The target was a Knr4/Smi1-like domain-containing protein.

Target sequence: MEDLIGTQEPQQRITDPAAAVHALERAIPGLVEHRRPEPAPVNWRLLEEGLGTRLPTDYKLLAALYPTFTLGDFLVVGLPAPGAEHRRLHGIRDDLEIVQDWWEADMSIGLRPHPAPGGLLPWAQSNQGDLFLWTTTTAEPDDWPVTVASRNGGWWNYLGGAVQFVAELIDGTLQPWELPPVRPEVIAHRH

Starting nanobody, numbered sequentially along the chain: EVQLVESGGGVVQPGRSLRLSCAASGFIFEYRDMHWVRQAPGKGLEWIGWIMSEGSTFYNPSLKSLVTISRDDSTNTLYLQMNSLRAEDTAIYYCARGRRGRGRPIFDYWGKGTLVTVSS

A model of the two together, with the target as the first chain:
Amino acid sequence: MEDLIGTQEPQQRITDPAAAVHALERAIPGLVEHRRPEPAPVNWRLLEEGLGTRLPTDYKLLAALYPTFTLGDFLVVGLPAPGAEHRRLHGIRDDLEIVQDWWEADMSIGLRPHPAPGGLLPWAQSNQGDLFLWTTTTAEPDDWPVTVASRNGGWWNYLGGAVQFVAELIDGTLQPWELPPVRPEVIAHRH
Amino acid sequence: EVQLVESGGGVVQPGRSLRLSCAASGFIFEYRDMHWVRQAPGKGLEWIGWIMSEGSTFYNPSLKSLVTISRDDSTNTLYLQMNSLRAEDTAIYYCARGRRGRGRPIFDYWGKGTLVTVSS
């Protein structure tokens, strides 16, 4: 049985991508050790054309500064790497197929996968079957809320950006409905 | 057709290390999550761990200190490094291709396995 648990708002939505990344680095002290010496030249044109949409600027800045990383042996934040953008695109498409299956089974609380209007667009996952998505509510990606689809069939929204979401999940300022506590231990995946 | 072929098994002495390989063909390897599973004589299947397409790894907590999974997408090869082997690590080792589902992953293709015997 799928179910909308609720919606959370941050006290203040962080709109500056650099401020969002800084908040994440404060929440996860070990993260900065994995920061790239130079911003990565990710081919955003390839990804955005492949998805048919622009992506949020906080996510893009995070990807420029960090490779894909795992938090607390649980949460995988998938970030494209230069020369491997097709891998990230395919991963997103695979997750979109999962959302399509949920929608066809009447298990997505009426939400369709992107590119349907207002559709769900995945950006992270857990090793337990949870998905972390954007609800693409407007043509401006920086305004998209985060949506969590828990492995237990619960759904909830967070009215801030993805980078702020991760920071607040780790530092405990948001309620992690149907998620375990996520420890700040970081493993970066450069391959 | 999808093929997964394990190699590197054999007889090894306790305390030694061993690296297993899995050669993949018939699909775009770099797009797929891959797993290692083993079966000791007379026992059920034991999941060892997985490596996601973007390189993230997760392990069975009971084996986490003993094993490392890696992949080489340029040669379509999955690896399992095993250290400090003990007699209880004697098993047939399989590589498997994962498919994500609701909750735990589903394995849609398996190799034939490679036998590791840890014996003095």

Nothing was measured in a lab, so every structure and outcome here is a computational prediction.

The first mutant, Met52 to His in the binder's CDR2 loop, was predicted to bind far less tightly than the starting design. Methionine had rested against the target's Val76 and Gln125, whereas histidine left the binder without a reliable placement. A rigid, polar ring was probably a poor substitute for a flexible, greasy chain beside valine.

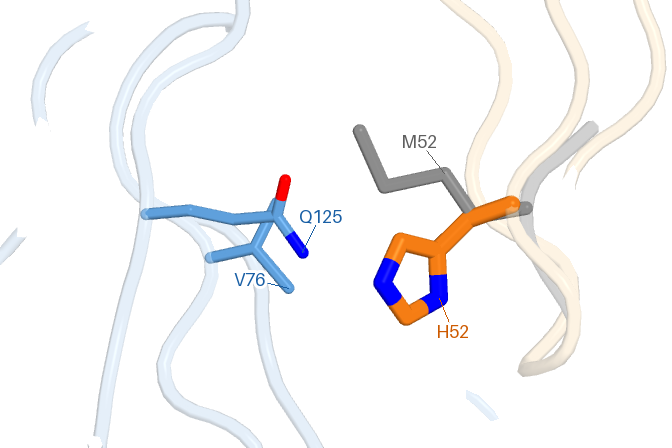
Met52 to His near target Val76 and Gln125, with the old side chain gray, the new one orange and target residues blue. The close-ups each come from a single predicted structure, whose polar contacts are dashed; the text goes by what most predictions agree on, which may be fewer bonds.

When Gly103 to Ala was introduced in CDR3, the computed verdict was weaker binding. Glycine had only grazed the target's Gln128 and Gly129, and alanine made no lasting contact. Binder Arg100 also lost its salt bridge to target Asp95 and its hydrogen bond to Gln125, suggesting that even a methyl group could disturb this loop.

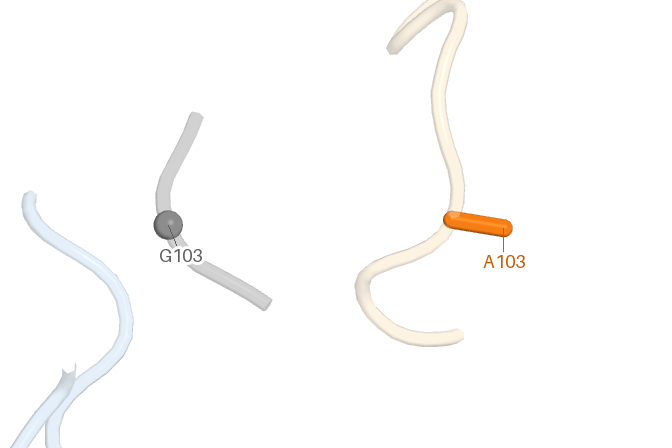
Gly103 to Ala, with the old binder overlaid on the new pose and no target residue near enough to draw.

Next came Ser56 to Asp in CDR2, which badly hurt predicted binding. Serine had sat against the target's Val76 and His189 and hydrogen-bonded to the histidine. The mutant had no dependable pose to inspect, but placing a charge against valine may have been costly.

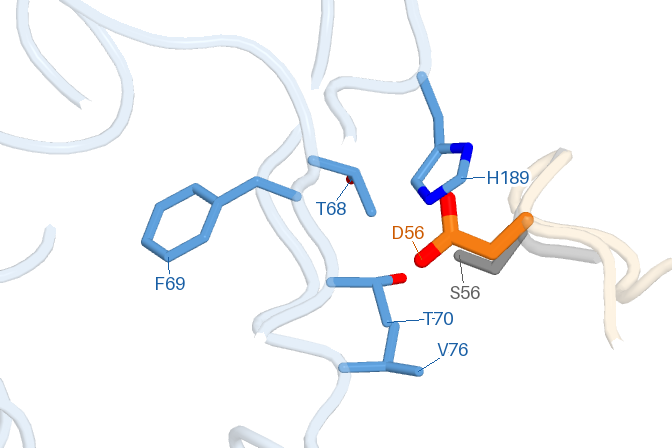
Ser56 to Asp, overlaid on the earlier pose, near target Thr68, Thr70, Val76 and His189.

With Phe58 to Arg and Gly103 to Thr made together, modelled binding went down sharply. The binder's Phe58 had spanned target Thr70, Asp73, Val76 and Asn127, while Gly103 lay at the edge of the contact. No convincing complex emerged, and either the lost ring or the bulkier loop residue could have been responsible.

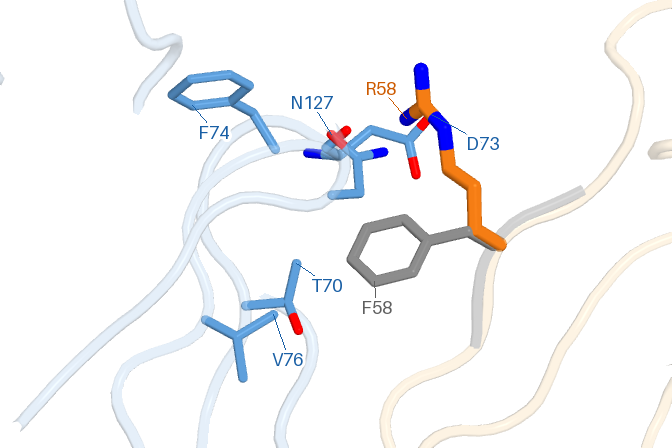
Phe58 to Arg, overlaid on the earlier pose, near target Thr70, Asp73, Val76 and Asn127.

The Trp50 to Asp mutant was expected to bind much more weakly than the running best, still the starting design. This CDR2 tryptophan had leaned on the target's Asn127, and with aspartate the binder could not be placed with confidence. A small, charged group presumably could not replace the ring's broad surface.

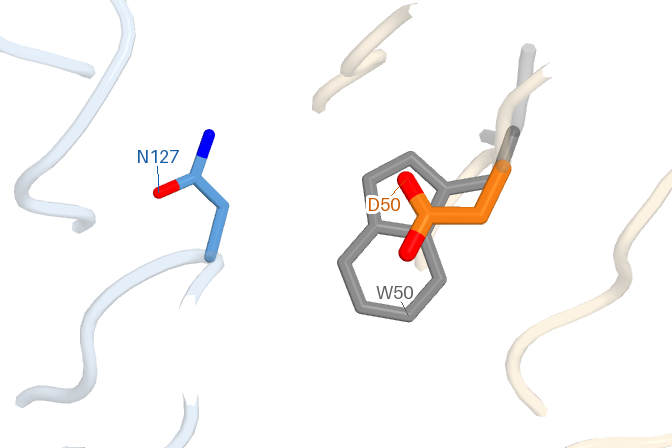
Trp50 to Asp beside target Asn127.

For Arg102 to Tyr in CDR3, the predicted verdict was little change in binding. Both side chains lay against the target's Trp102, consistent with the ability of either flat end group to pack on a tryptophan. Binder Arg99 picked up a salt bridge to target Asp101, but the mutation was not kept.

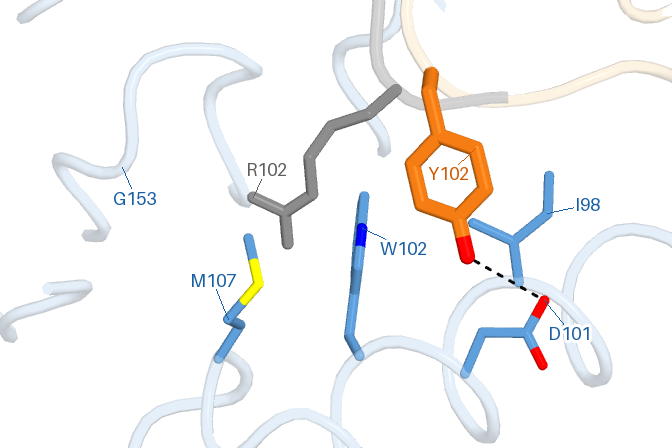
Arg102 to Tyr near target Ile98, Asp101, Trp102 and Met107.

Then came Arg100 to Ile, which left predicted binding about the same. The binder exchanged a salt bridge to target Asp95 and a hydrogen bond to Gln125 for packing against Gln128. New contacts elsewhere, with the target's Arg87 and Ile98, may have helped balance the trade. The starting design remained the running best.

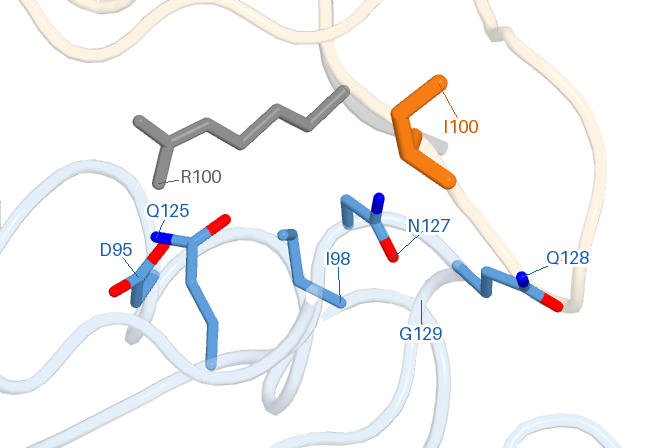
Arg100 to Ile near target Asp95, Ile98, Gln125 and Gln128.

With Ser56 to Pro, modelled binding went up, and this mutant became the running best. Proline kept the packing against target Val76 and His189 while giving up serine's hydrogen bond. Binder Glu54 settled against target Arg87 and Arg88, and binder Arg99 against Ile98, although Arg100 lost its bonds to the target's Asp95 and Gln125. A compact, nonpolar ring plausibly suited the valine and steadied CDR2.

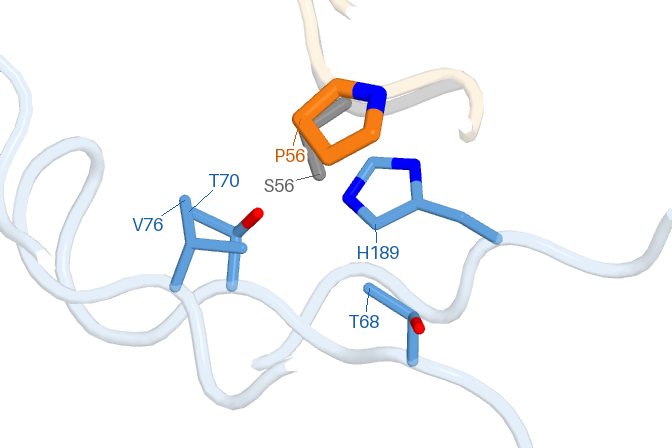
Ser56 to Pro near target Thr68, Thr70, Val76 and His189.

The mutant combining Pro56 to Ser with Gly103 to Glu was predicted to bind far less tightly than the running best. Serine still touched target Val76 and His189, but glutamate found no steady partner. The pose shifted, and despite some new contacts, binder Arg99 lost hold of target Ile98 and Asp101. Undoing the proline probably contributed, though the two effects were not separated.

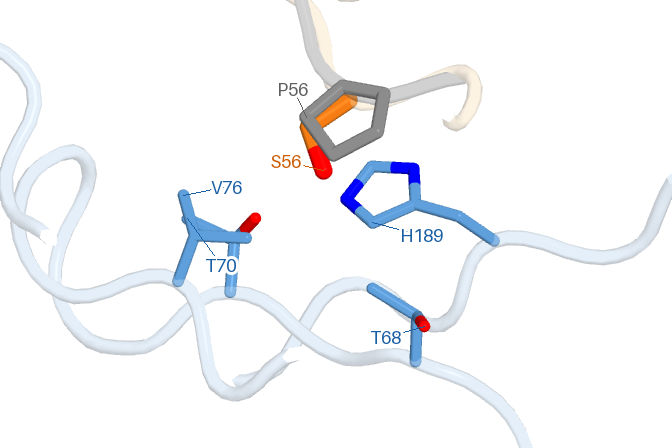
Pro56 to Ser near target Thr68, Thr70, Val76 and His189.

When Arg32 to Tyr was introduced in CDR1, the computed verdict was no real change. Arginine had only brushed target Asp94, whereas tyrosine rested on His90. Binder Arg100 regained its salt bridge to target Asp95, but binder Glu30 and Ser53 lost their links to Arg87. Gains and losses apparently cancelled, and Arg32 stayed.

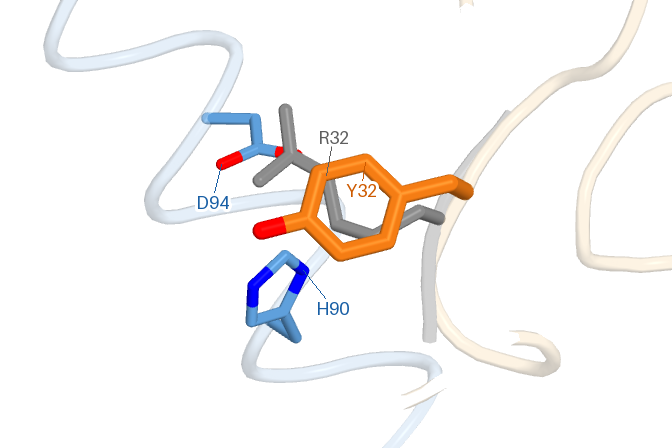
Arg32 to Tyr near target His90 and Asp94.

Next were Ser53 to Ala and Arg100 to Ile, which together helped predicted binding. Alanine nestled against target Arg87, where serine had made a backbone hydrogen bond. Isoleucine kept the contact with target Gln128 but dropped a hydrogen bond to Asn127's backbone. Binder Gly103 gained a backbone-to-backbone hydrogen bond with Gln128, and binder Met52 met Gln125 again. Ile100 had been neutral in the starting design and Ala53 was never tested alone, so the credit belonged to the pair. Both joined Pro56 in the running best.

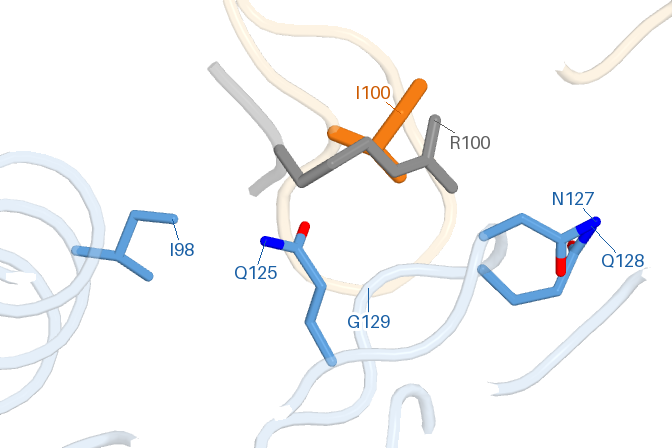
Arg100 to Ile near target Gln125, Asn127, Gln128 and Gly129.

With Trp50 to Ser, modelled binding fell. Serine did not maintain the ring's contact with target Asn127, and the binder's Arg32 and Arg99 lost salt bridges to target Asp94 and Asp101. A new backbone hydrogen bond to target Gly129 did not compensate. As with aspartate, the replacement seemed too small for the job.

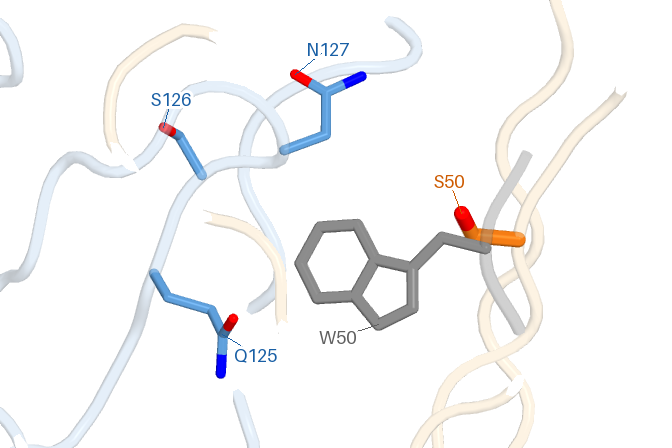
Trp50 to Ser near target Gln125, Ser126 and Asn127.

The Gly101 to Val mutant was expected to bind more tightly than the running best. Glycine had made no stable contact, but valine reached the target's Ile98 and Trp102, probably covering a hydrophobic patch on that helix. The binder's Arg99 and Arg102 also gained hydrogen bonds to the backbones of target Asp94 and Met107. Although salt bridges to target Arg87 and Asp101 disappeared, Val101 was carried forward.

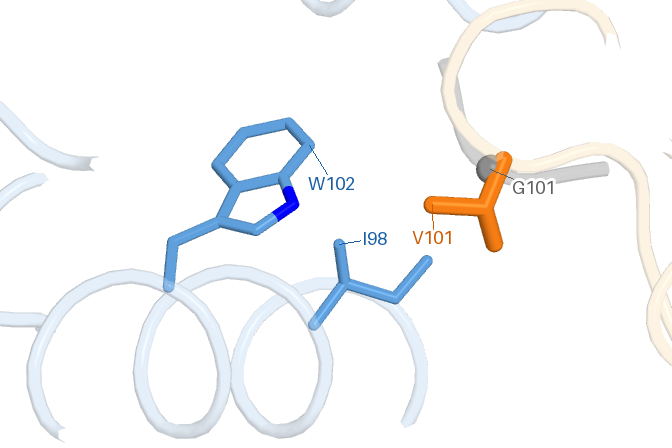
Gly101 to Val beside target Ile98 and Trp102.

For Glu54 to Ser together with Arg99 to Tyr, the predicted verdict was a large impairment. Glutamate had engaged target Arg87, Arg88 and His191, including a salt bridge to Arg88, while serine merely skimmed Thr68 and His189. Tyrosine kept arginine's contact with target Ile98 but lost those with Asp94 and Asp95. Each mutation removed a matched pair of charges, so neither could be singled out.

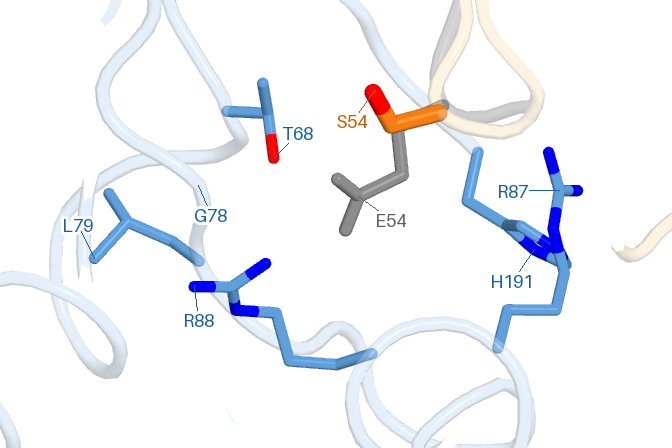
Glu54 to Ser near target Thr68, Arg87, Arg88 and His191.

Then came Tyr31 to Asp in CDR1, which hurt predicted binding. Tyrosine had stretched across the target's His86, Arg87 and His90, but aspartate reached only His90, with which it formed a hydrogen bond. Binder Glu30 picked up polar contacts with the other two, yet these apparently could not replace the ring's coverage.

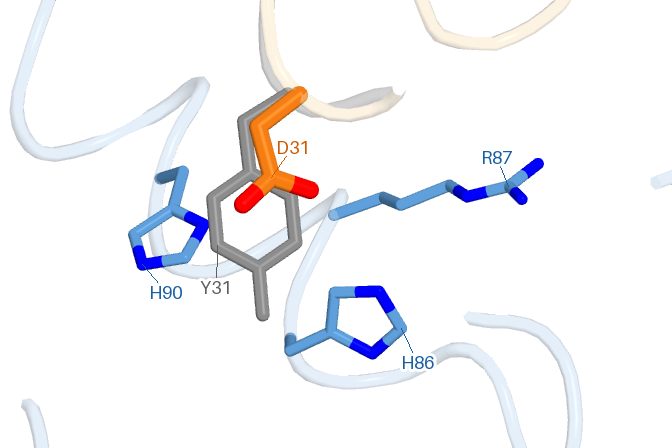
Tyr31 to Asp near target His86, Arg87 and His90.

With Phe58 to Asp, modelled binding dropped steeply. Aspartate still touched target Asn127, but it gave up the packing against Thr70 and Val76 and brought a negative charge close to the target's Asp73. Repulsion and lost nonpolar surface probably both mattered, and contacts with target Arg87, Arg88 and Asp94 suffered too.

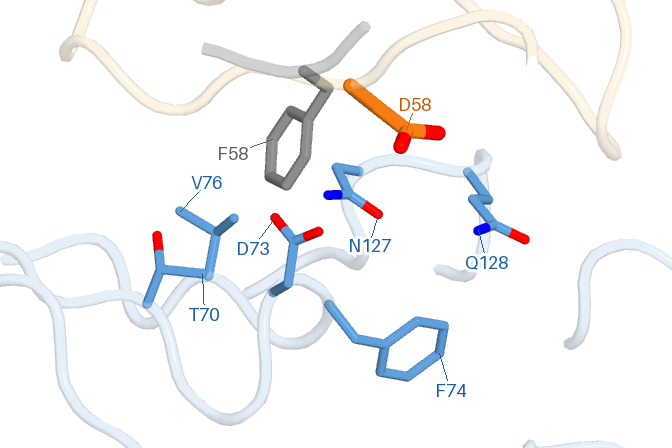
Phe58 to Asp near target Thr70, Asp73, Val76 and Asn127.

The mutant pairing Phe58 to Tyr with Ile100 to Leu was predicted to bind far less tightly than the running best. Leucine touched target Gln128 as isoleucine had. Tyrosine lay against target Asn127 and Gln128, leaving phenylalanine's contacts with Thr70, Asp73 and Val76 behind. The added hydroxyl may have fitted poorly, though an effect of leucine could not be excluded.

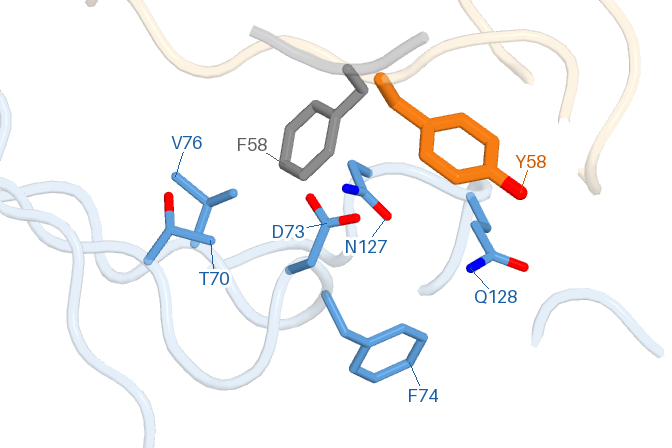
Phe58 to Tyr near target Thr70, Asp73, Val76, Asn127 and Gln128.

When Pro56 to Arg was introduced, the computed verdict was much weaker binding. Arginine made a hydrogen bond to target Thr70 and a salt bridge to Asp73, but abandoned proline's contacts with Val76 and His189. Together with the aspartate result, this suggested that the site preferred a compact, uncharged residue.

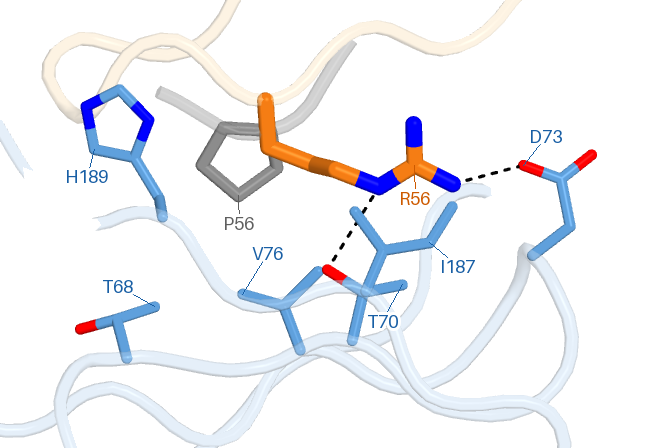
Pro56 to Arg near target Thr70, Asp73, Val76 and His189.

The best design overall carried Ser53 to Ala, Ser56 to Pro, Arg100 to Ile and Gly101 to Val. It was predicted to bind far better than the start, with a confidently modelled interface.

Final sequence: EVQLVESGGGVVQPGRSLRLSCAASGFIFEYRDMHWVRQAPGKGLEWIGWIMAEGPTFYNPSLKSLVTISRDDSTNTLYLQMNSLRAEDTAIYYCARGRIVRGRPIFDYWGKGTLVTVSS

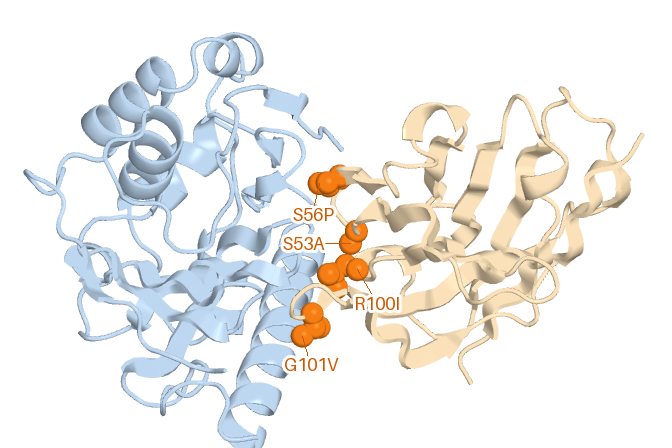
The whole final complex, with the target pale blue, the binder pale orange and side chains that differ from the start as orange spheres.

Against this target, the predictions favored a binder with well-fitted aromatic and nonpolar side chains. In CDR2, that meant Trp50 against target Asn127, with Met52, Pro56 and Phe58 gathered around target Val76. In CDR1, Tyr31 covered the target's His86, Arg87 and His90, and in CDR3, Val101 covered its Ile98 and Trp102. The binder's Ala53 and Ile100 were favored as a pair, position 102 accepted arginine or tyrosine, and position 103 did best as glycine.

The favored design also kept charges with opposite partners, notably binder Glu54 with target Arg88 and binder Arg99 with target Asp95, though these were only tested together. The predictions argued against shrinking the aromatic residues, putting histidine at 52, adding a side chain at 103, or placing a charge at 56 or 58, even where it offered a new salt bridge.